User: The target is DprA-like DNA processing chain A: MRRVLITGSRVWKDRSLVWHALGIELQRSPNGLTVVHGACPYGGADDIADRWAWGMRQEGHNVVPEPHRADWESYGKAAGPIRNQLMVDLGADVCLAFPLGVSRGTRHCMAAAEKAGIPVINFGDRS

The starting design is a 70-residue minibinder: DEADEEIRRILKALSKIRMSASAAFFLGFFASSEDEDSPKGKIYRRLAEAIKNGEVKTYSELAALYRRLR

This is the structural model for those sequences.
């Protein structure tokens, strides 16, 4: 299955851009698509991608959501970054990035993906 | 103190990933959030360098180095 890593701002609002990007990846995925994301509880790009993945799955598409929650209780300020690094270490065929402004966590995930040789497509800085 | 607790949590998180360039990069991320003269920043950079230069090769060695630096 093709693995798509989603990273982006928790305040990302443009759902249609996330959906369009994921739709393109699904078209490239004859053996199915896994949507890997950080499971941000406050919404944003993770939530949009997760809801898209569940919706496509319910409609019979071979799409699997793979959420990775940060463990704030165990790791404090390291929780997001370690979750990002663990997602990258599992591997992905492409990273779709939706940074908004500074987005330190999103840019950490983008940089980690780049260092791992995962192609990163940045949808946030394209304005 | 709070700094020691923060660093210990970061080292605990590091035990979840391979002791490699990725671990050094992880520490560098936290260093970049600190002012140049920050004591925490200096510790993060020193630990990251120890991984990069082969001074430490295991989480246990990294934790031991931190105990000497604090």
């Amino acid at each position: 299955m093709r693995r798509v890593l989603i990273t982006g701002s928790r305040v990302w609002k443009d759902r249609s851009l996330v959906w369009h990007a994921l739709g393109i990846e699904l078209q490239r995925s004859p053996n199915g698509l896994t949507v890997v994301h950080g499971a941000c509880p406050y919404g944003g790009a993770d939530d949009i991608a997760d809801r898209w993945a569940w919706g496509m799955r319910q409609e019979g598409h071979n799409v699997v959501p793979e959420p990775h929650r940060a463990d704030w209780e165990s790791y404090g300020k390291a929780a997001g970054p370690i979750r990002n690094q663990l997602m990258v270490d599992l591997g992905a065929d492409v990273c779709l990035a939706f940074p908004l402004g500074v987005s330190r966590g999103t840019r950490h995930c983008m940089a980690a993906a780049e260092k791992a040789g995962i192609p990163v497509i940045n949808f946030g800085d394209r304005s | 103190d709070e700094a020691d607790e923060e660093i210990r949590r970061i080292l605990k998180a590091l035990s979840k990933i391979r002791m490699s360039a990725s671990a050094a990069f992880f520490l560098g991320f936290f260093a970049s959030s600190e002012d140049e003269d920050s004591p925490k920043g200096k510790i993060y950079r020193r630990l990251a360098e120890a991984i990069k230069n082969g001074e430490v090769k295991t989480y246990s060695e990294l934790a031991a180095l931190y105990r000497r630096l604090r």

How does it sit on the target?

Advisor: All structures and binding effects described here are inferred by computation, not measured. From the binder's first helix, R9, K12 and A13 lie against target Y75, A13 also meets target I82, and E6 forms a salt bridge with target K77. In the following loop, I17 rests on target I82 and Q85.

On the binder's second helix, F26, F29 and F30 gather around target P81, while F25 lies against target H108, A111, A112 and K115. Binder K40, in the third helix, sits near the like charge of target K77.

User: With that design as the reference, what does the mutation F29Y do?

Advisor: The variant scores below the reference. Binder F29 rests on target P81 and H108, whereas the tyrosine variant has no reliable predicted placement. Tyrosine adds only a hydroxyl, which may be costly to bury without a hydrogen-bond partner.

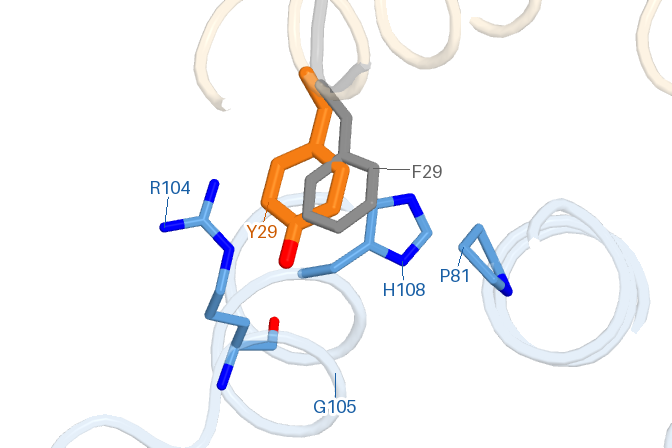
F29Y overlaid on the earlier pose, with the old side chain gray, the new one orange, and target P81, R104, G105 and H108 blue. The close-ups each come from a single predicted structure, whose polar contacts are dashed; the description keeps to bonds found in a majority of the models.

User: What about I10A?

Advisor: It scores below the reference. I10, in the binder's first helix, only grazes target A78, yet with alanine the binding pose becomes uncertain. So slight a contact does not explain the result.

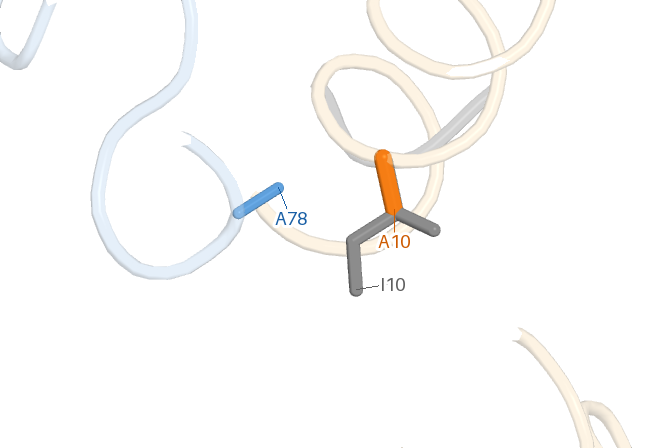
I10A overlaid on the earlier pose, beside target A78.

User: How does F26L fare?

Advisor: It scores about level with the reference and is not kept. Binder F26 contacts target P81 and I82. Leucine keeps P81 and trades I82 for target Q85 and H108, while binder S22 also gains contact with Q85. The new packing may make up for the lost ring.

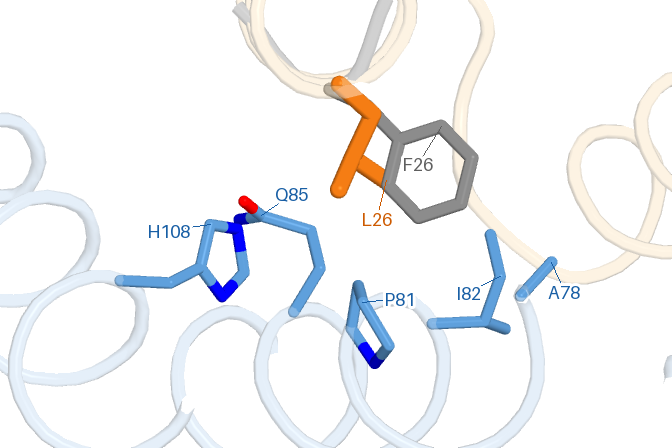
F26L with target A78, P81, I82, Q85 and H108.

User: And I17F?

Advisor: This variant scores below the reference. The binder's loop isoleucine fits against target I82 and Q85, but with phenylalanine no dependable pose emerges. Both are hydrophobic, so the trouble is probably the ring's size or shape.

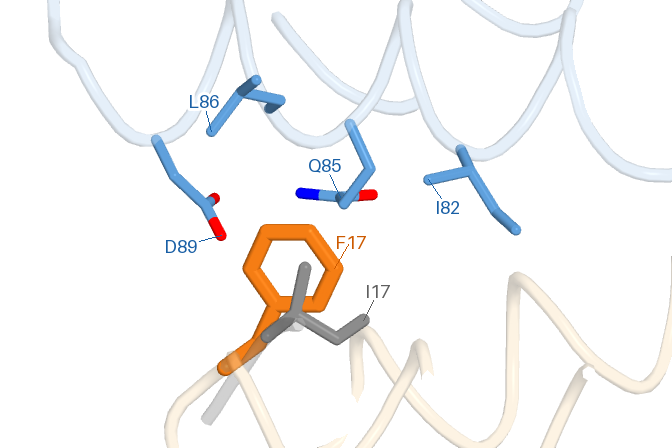
I17F with target I82, Q85, L86 and D89.

User: What happens with A24V?

Advisor: The two designs score about the same, so alanine stays. Neither side chain at this second-helix position makes lasting contact with the target, which may be why the extra bulk matters little.

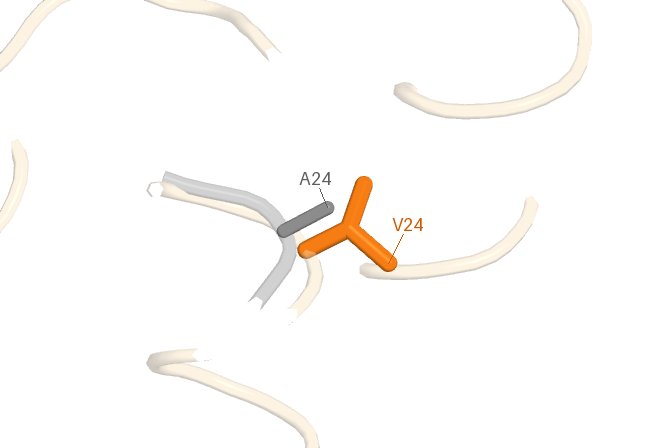
A24V, with no target residue near enough to be drawn.

User: What does A13G do?

Advisor: It scores below the reference. The methyl group of binder A13 nestles against target Y75 and I82, and the glycine variant cannot be placed with confidence. Glycine removes that methyl and tends to loosen helices, and either effect could contribute.

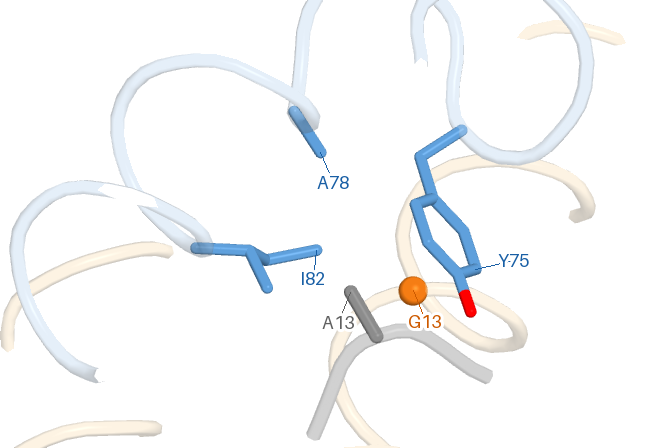
A13G with target Y75, A78 and I82.

User: How about K16E?

Advisor: Glutamate here scores below the reference. K16, at the end of the binder's first helix, just brushes target Y75 and L86, and reversing its charge leaves the pose unresolved. A carboxylate probably suits these largely nonpolar neighbours less well than lysine's long hydrocarbon stem.

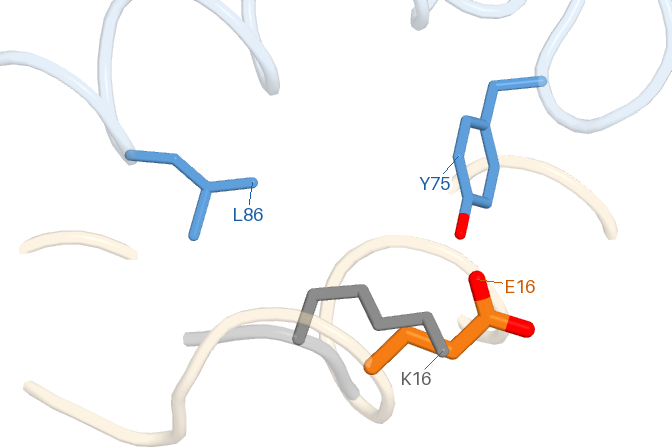
K16E overlaid on the earlier pose, near target Y75 and L86.

User: And K16L?

Advisor: It scores above the reference. Where lysine only skims target Y75 and L86, leucine settles against both and against target I82. These residues offer a hydrophobic patch, and covering it with a nonpolar side chain plausibly explains the gain. K16L is carried forward, making this variant the reference.

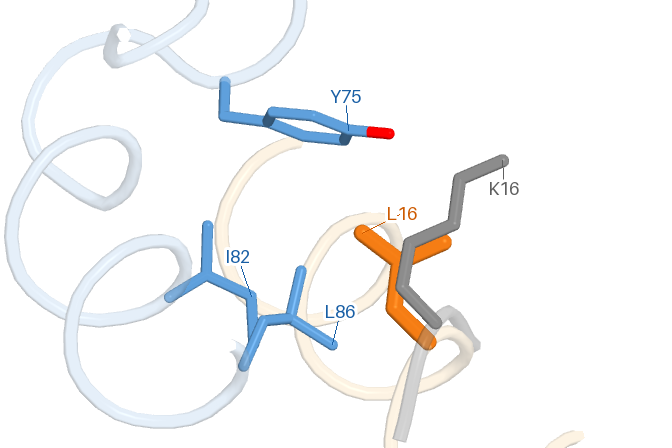
K16L with target Y75, I82 and L86.

User: What does F29Y do on this background?

Advisor: It scores below the new reference. Here binder F29 contacts target P81, R104 and H108, with a backbone hydrogen bond to R104. Tyrosine again gives no trustworthy pose, suggesting that the hydroxyl is unwelcome with either lysine or leucine at binder position 16.

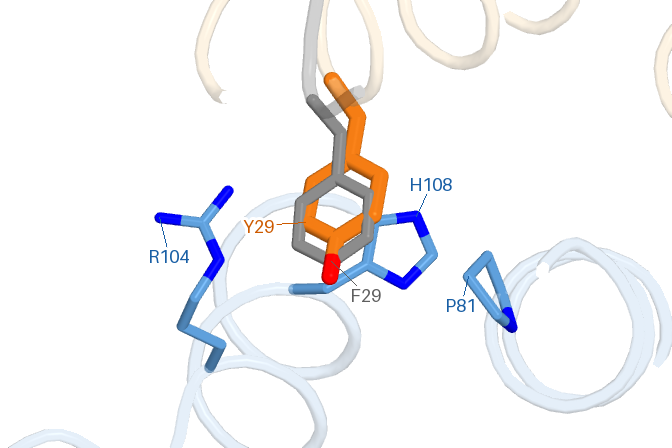
F29Y with target P81, R104 and H108.

User: And I17F, now that it neighbours binder L16?

Advisor: That variant scores far below the reference. Binder I17 still lies on target I82 and Q85, and the ring again leaves the placement in doubt. The neighbouring leucine apparently does nothing to make room for it.

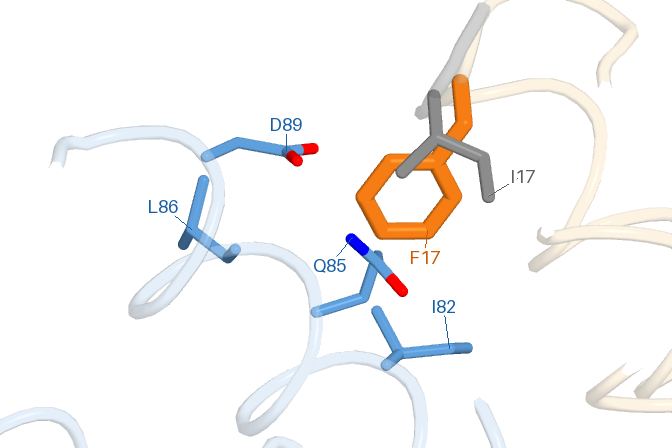
I17F beside target I82, Q85, L86 and D89.

User: How does K12L fare?

Advisor: It scores far below the reference. K12, in the binder's first helix, leans on target Y75, while the leucine variant has no clear pose. Lysine can lay its flexible stem along a ring and keep its charge in water, an arrangement that branched leucine may be unable to copy.

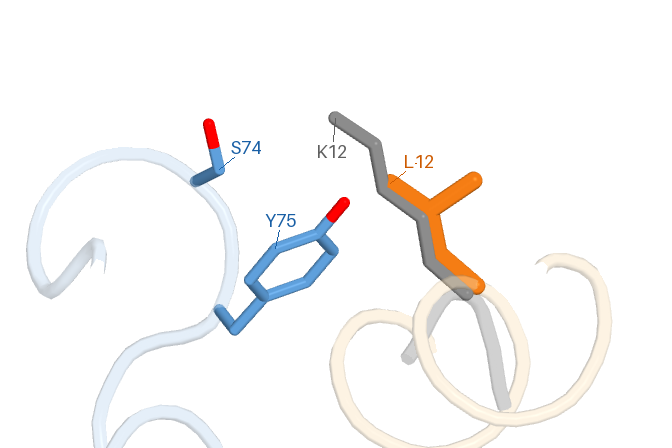
K12L overlaid on the earlier pose, near target S74 and Y75.

User: What about S33Y?

Advisor: The variant scores below the reference. S33, on the binder's second helix, has only glancing contact with target R104. Tyrosine can stack against arginine in principle, but no convincing pose is predicted here, perhaps because the ring is too large for the site.

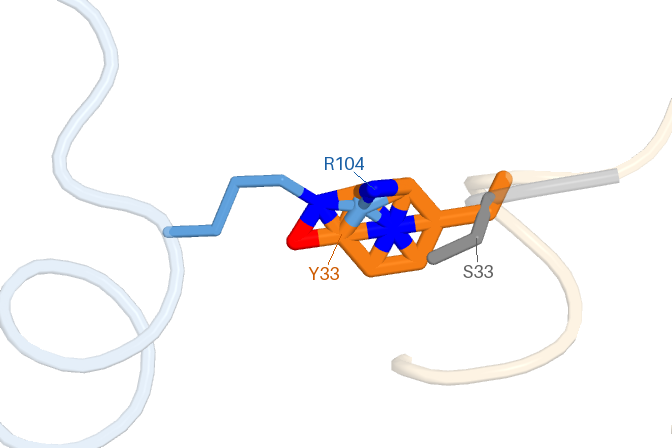
S33Y with target R104.

User: What happens with F29E?

Advisor: It scores far below the reference. The binder loses the ring that lies against target P81, R104 and H108, and its placement becomes unreliable. Although glutamate could pair with arginine, this result and F29Y together suggest that the site prefers a wholly nonpolar ring.

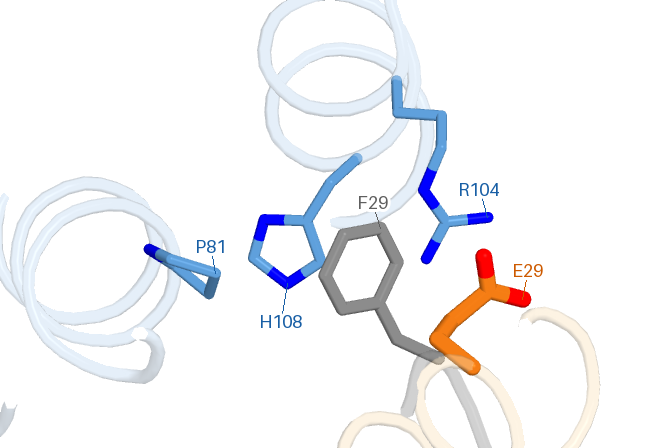
F29E overlaid on the earlier pose, with target P81, R104 and H108.

User: And L16W?

Advisor: Tryptophan scores far below the reference. Binder L16 covers target Y75, I82 and L86, whereas the variant finds no settled pose. Taken with lysine and glutamate, this suggests that the patch favors a nonpolar side chain of moderate size, and that a rigid double ring is too much.

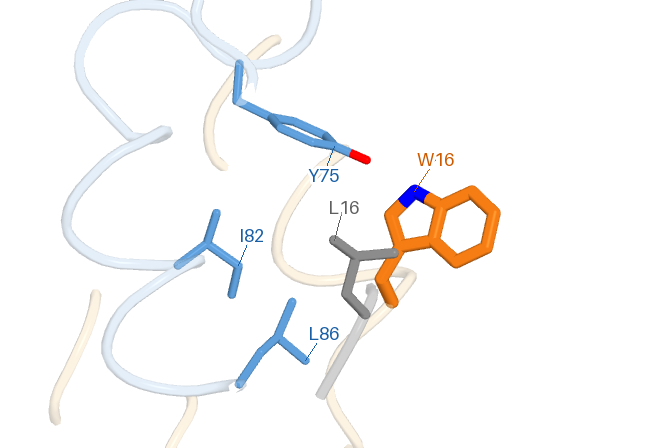
L16W overlaid on the earlier pose, with target Y75, I82 and L86.

User: What does F30G do?

Advisor: It scores far below the reference. Binder F30 spans target K77, A78 and P81, and without it the pose is uncertain. Glycine offers no side chain to replace that packing and may also destabilize the second helix.

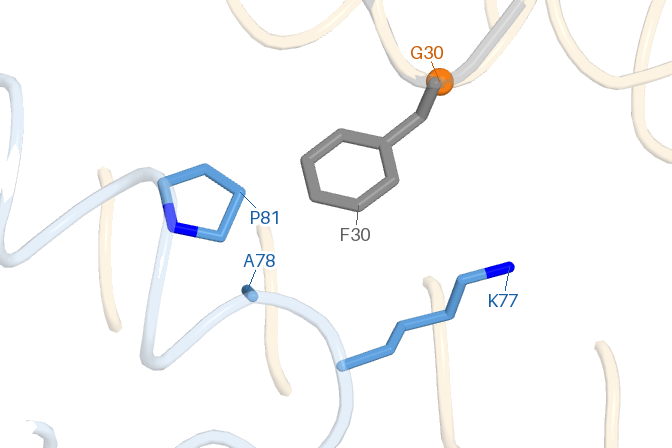
F30G overlaid on the earlier pose, with target K77, A78 and P81.

User: How about F30E?

Advisor: This also scores far below the reference. Glutamate might seem a partner for target K77, but no reliable pose supports such a pairing. Both mutations at this position remove a broad nonpolar face from target K77, A78 and P81, which is the likely shared cost.

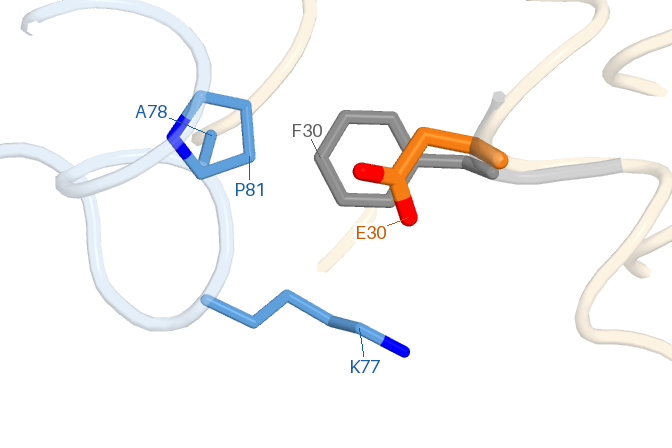
F30E overlaid on the earlier pose, beside target K77, A78 and P81.

User: What about A13R?

Advisor: The variant scores far below the reference. Binder A13 sits close against target Y75 and I82, and with a long, charged arginine there the binder cannot be confidently positioned. Since glycine also loses ground, the space seems to suit a methyl group and perhaps little more.

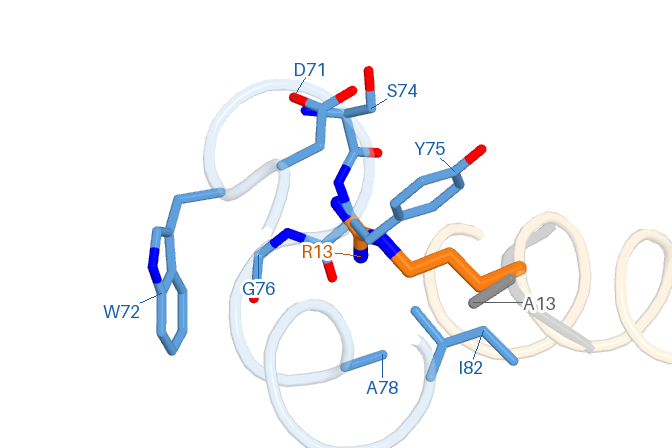
A13R overlaid on the earlier pose, with target residues including W72, Y75, A78 and I82.

User: How does F25D fare?

Advisor: It scores far above the reference. F25, on the binder's second helix, touches target H108, A111, A112 and K115. Aspartate keeps only K115, but forms a salt bridge with it. A matching charge appears to be worth more here than the ring's broader contact. F25D is carried forward alongside K16L in the new reference.

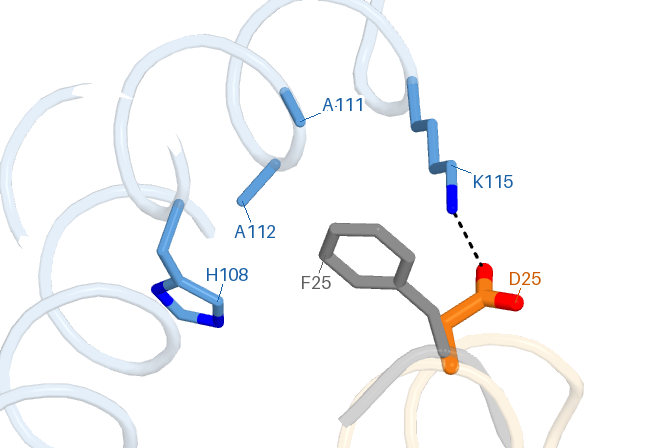
F25D with target H108, A111, A112 and K115.

User: What does I17F do with both of those in place?

Advisor: It scores far below the reference. Binder I17 still meets target I82 and Q85, and phenylalanine once more yields no dependable pose. A loss on each background points to a local mismatch in shape, which the salt bridge elsewhere does not offset.

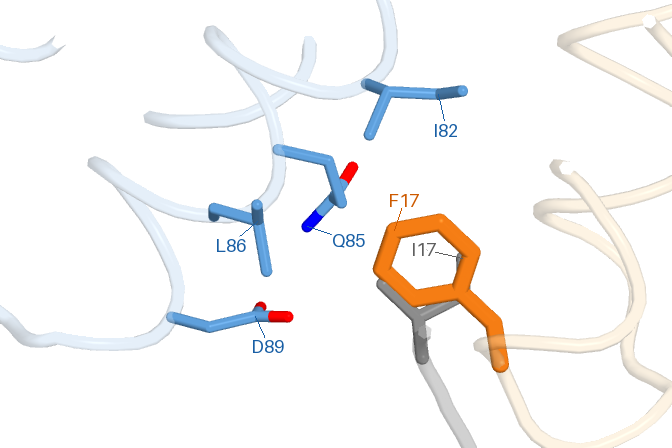
I17F near target I82, Q85, L86 and D89.

User: Which design is best overall?

Advisor: The one carrying K16L and F25D scores far above the starting design, and its interface is predicted with confidence. Each mutation improves the design in a separate step, F25D by the larger margin.

Its sequence is: DEADEEIRRILKALSLIRMSASAADFLGFFASSEDEDSPKGKIYRRLAEAIKNGEVKTYSELAALYRRLR

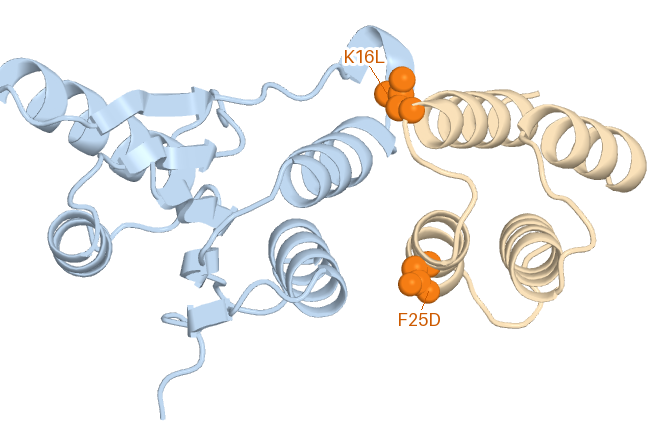
The whole final complex, with the target pale blue, the binder pale orange, and the side chains from K16L and F25D as orange spheres.

User: What does this target want from a binder?

Advisor: The predictions favor closely fitted nonpolar packing over target Y75, P81, I82 and L86, flanked by acidic partners for the target's lysines. On the binder's first helix and loop, that means a small alanine at 13, leucine at 16 and isoleucine at 17, with R9 and K12 lying along target Y75. On its second helix, they favor phenylalanine at 29 and 30, while 26 accepts phenylalanine or leucine. Binder D25 pairs with target K115, and binder E6 with target K77, though no variant tests E6 or R9.

The predictions argue against much larger side chains at binder positions 13, 16, 17 and 33, glycine at 13 or 30, and glutamate at 16, 29 or 30. They also disfavor tyrosine at 29, leucine at 12 and trimming I10 to alanine. A nearby positive charge on the target is not enough to justify an acid: replacing a binder phenylalanine with one is expected to strengthen binding at 25, but to weaken it at 29 and 30, where the rings cover target P81.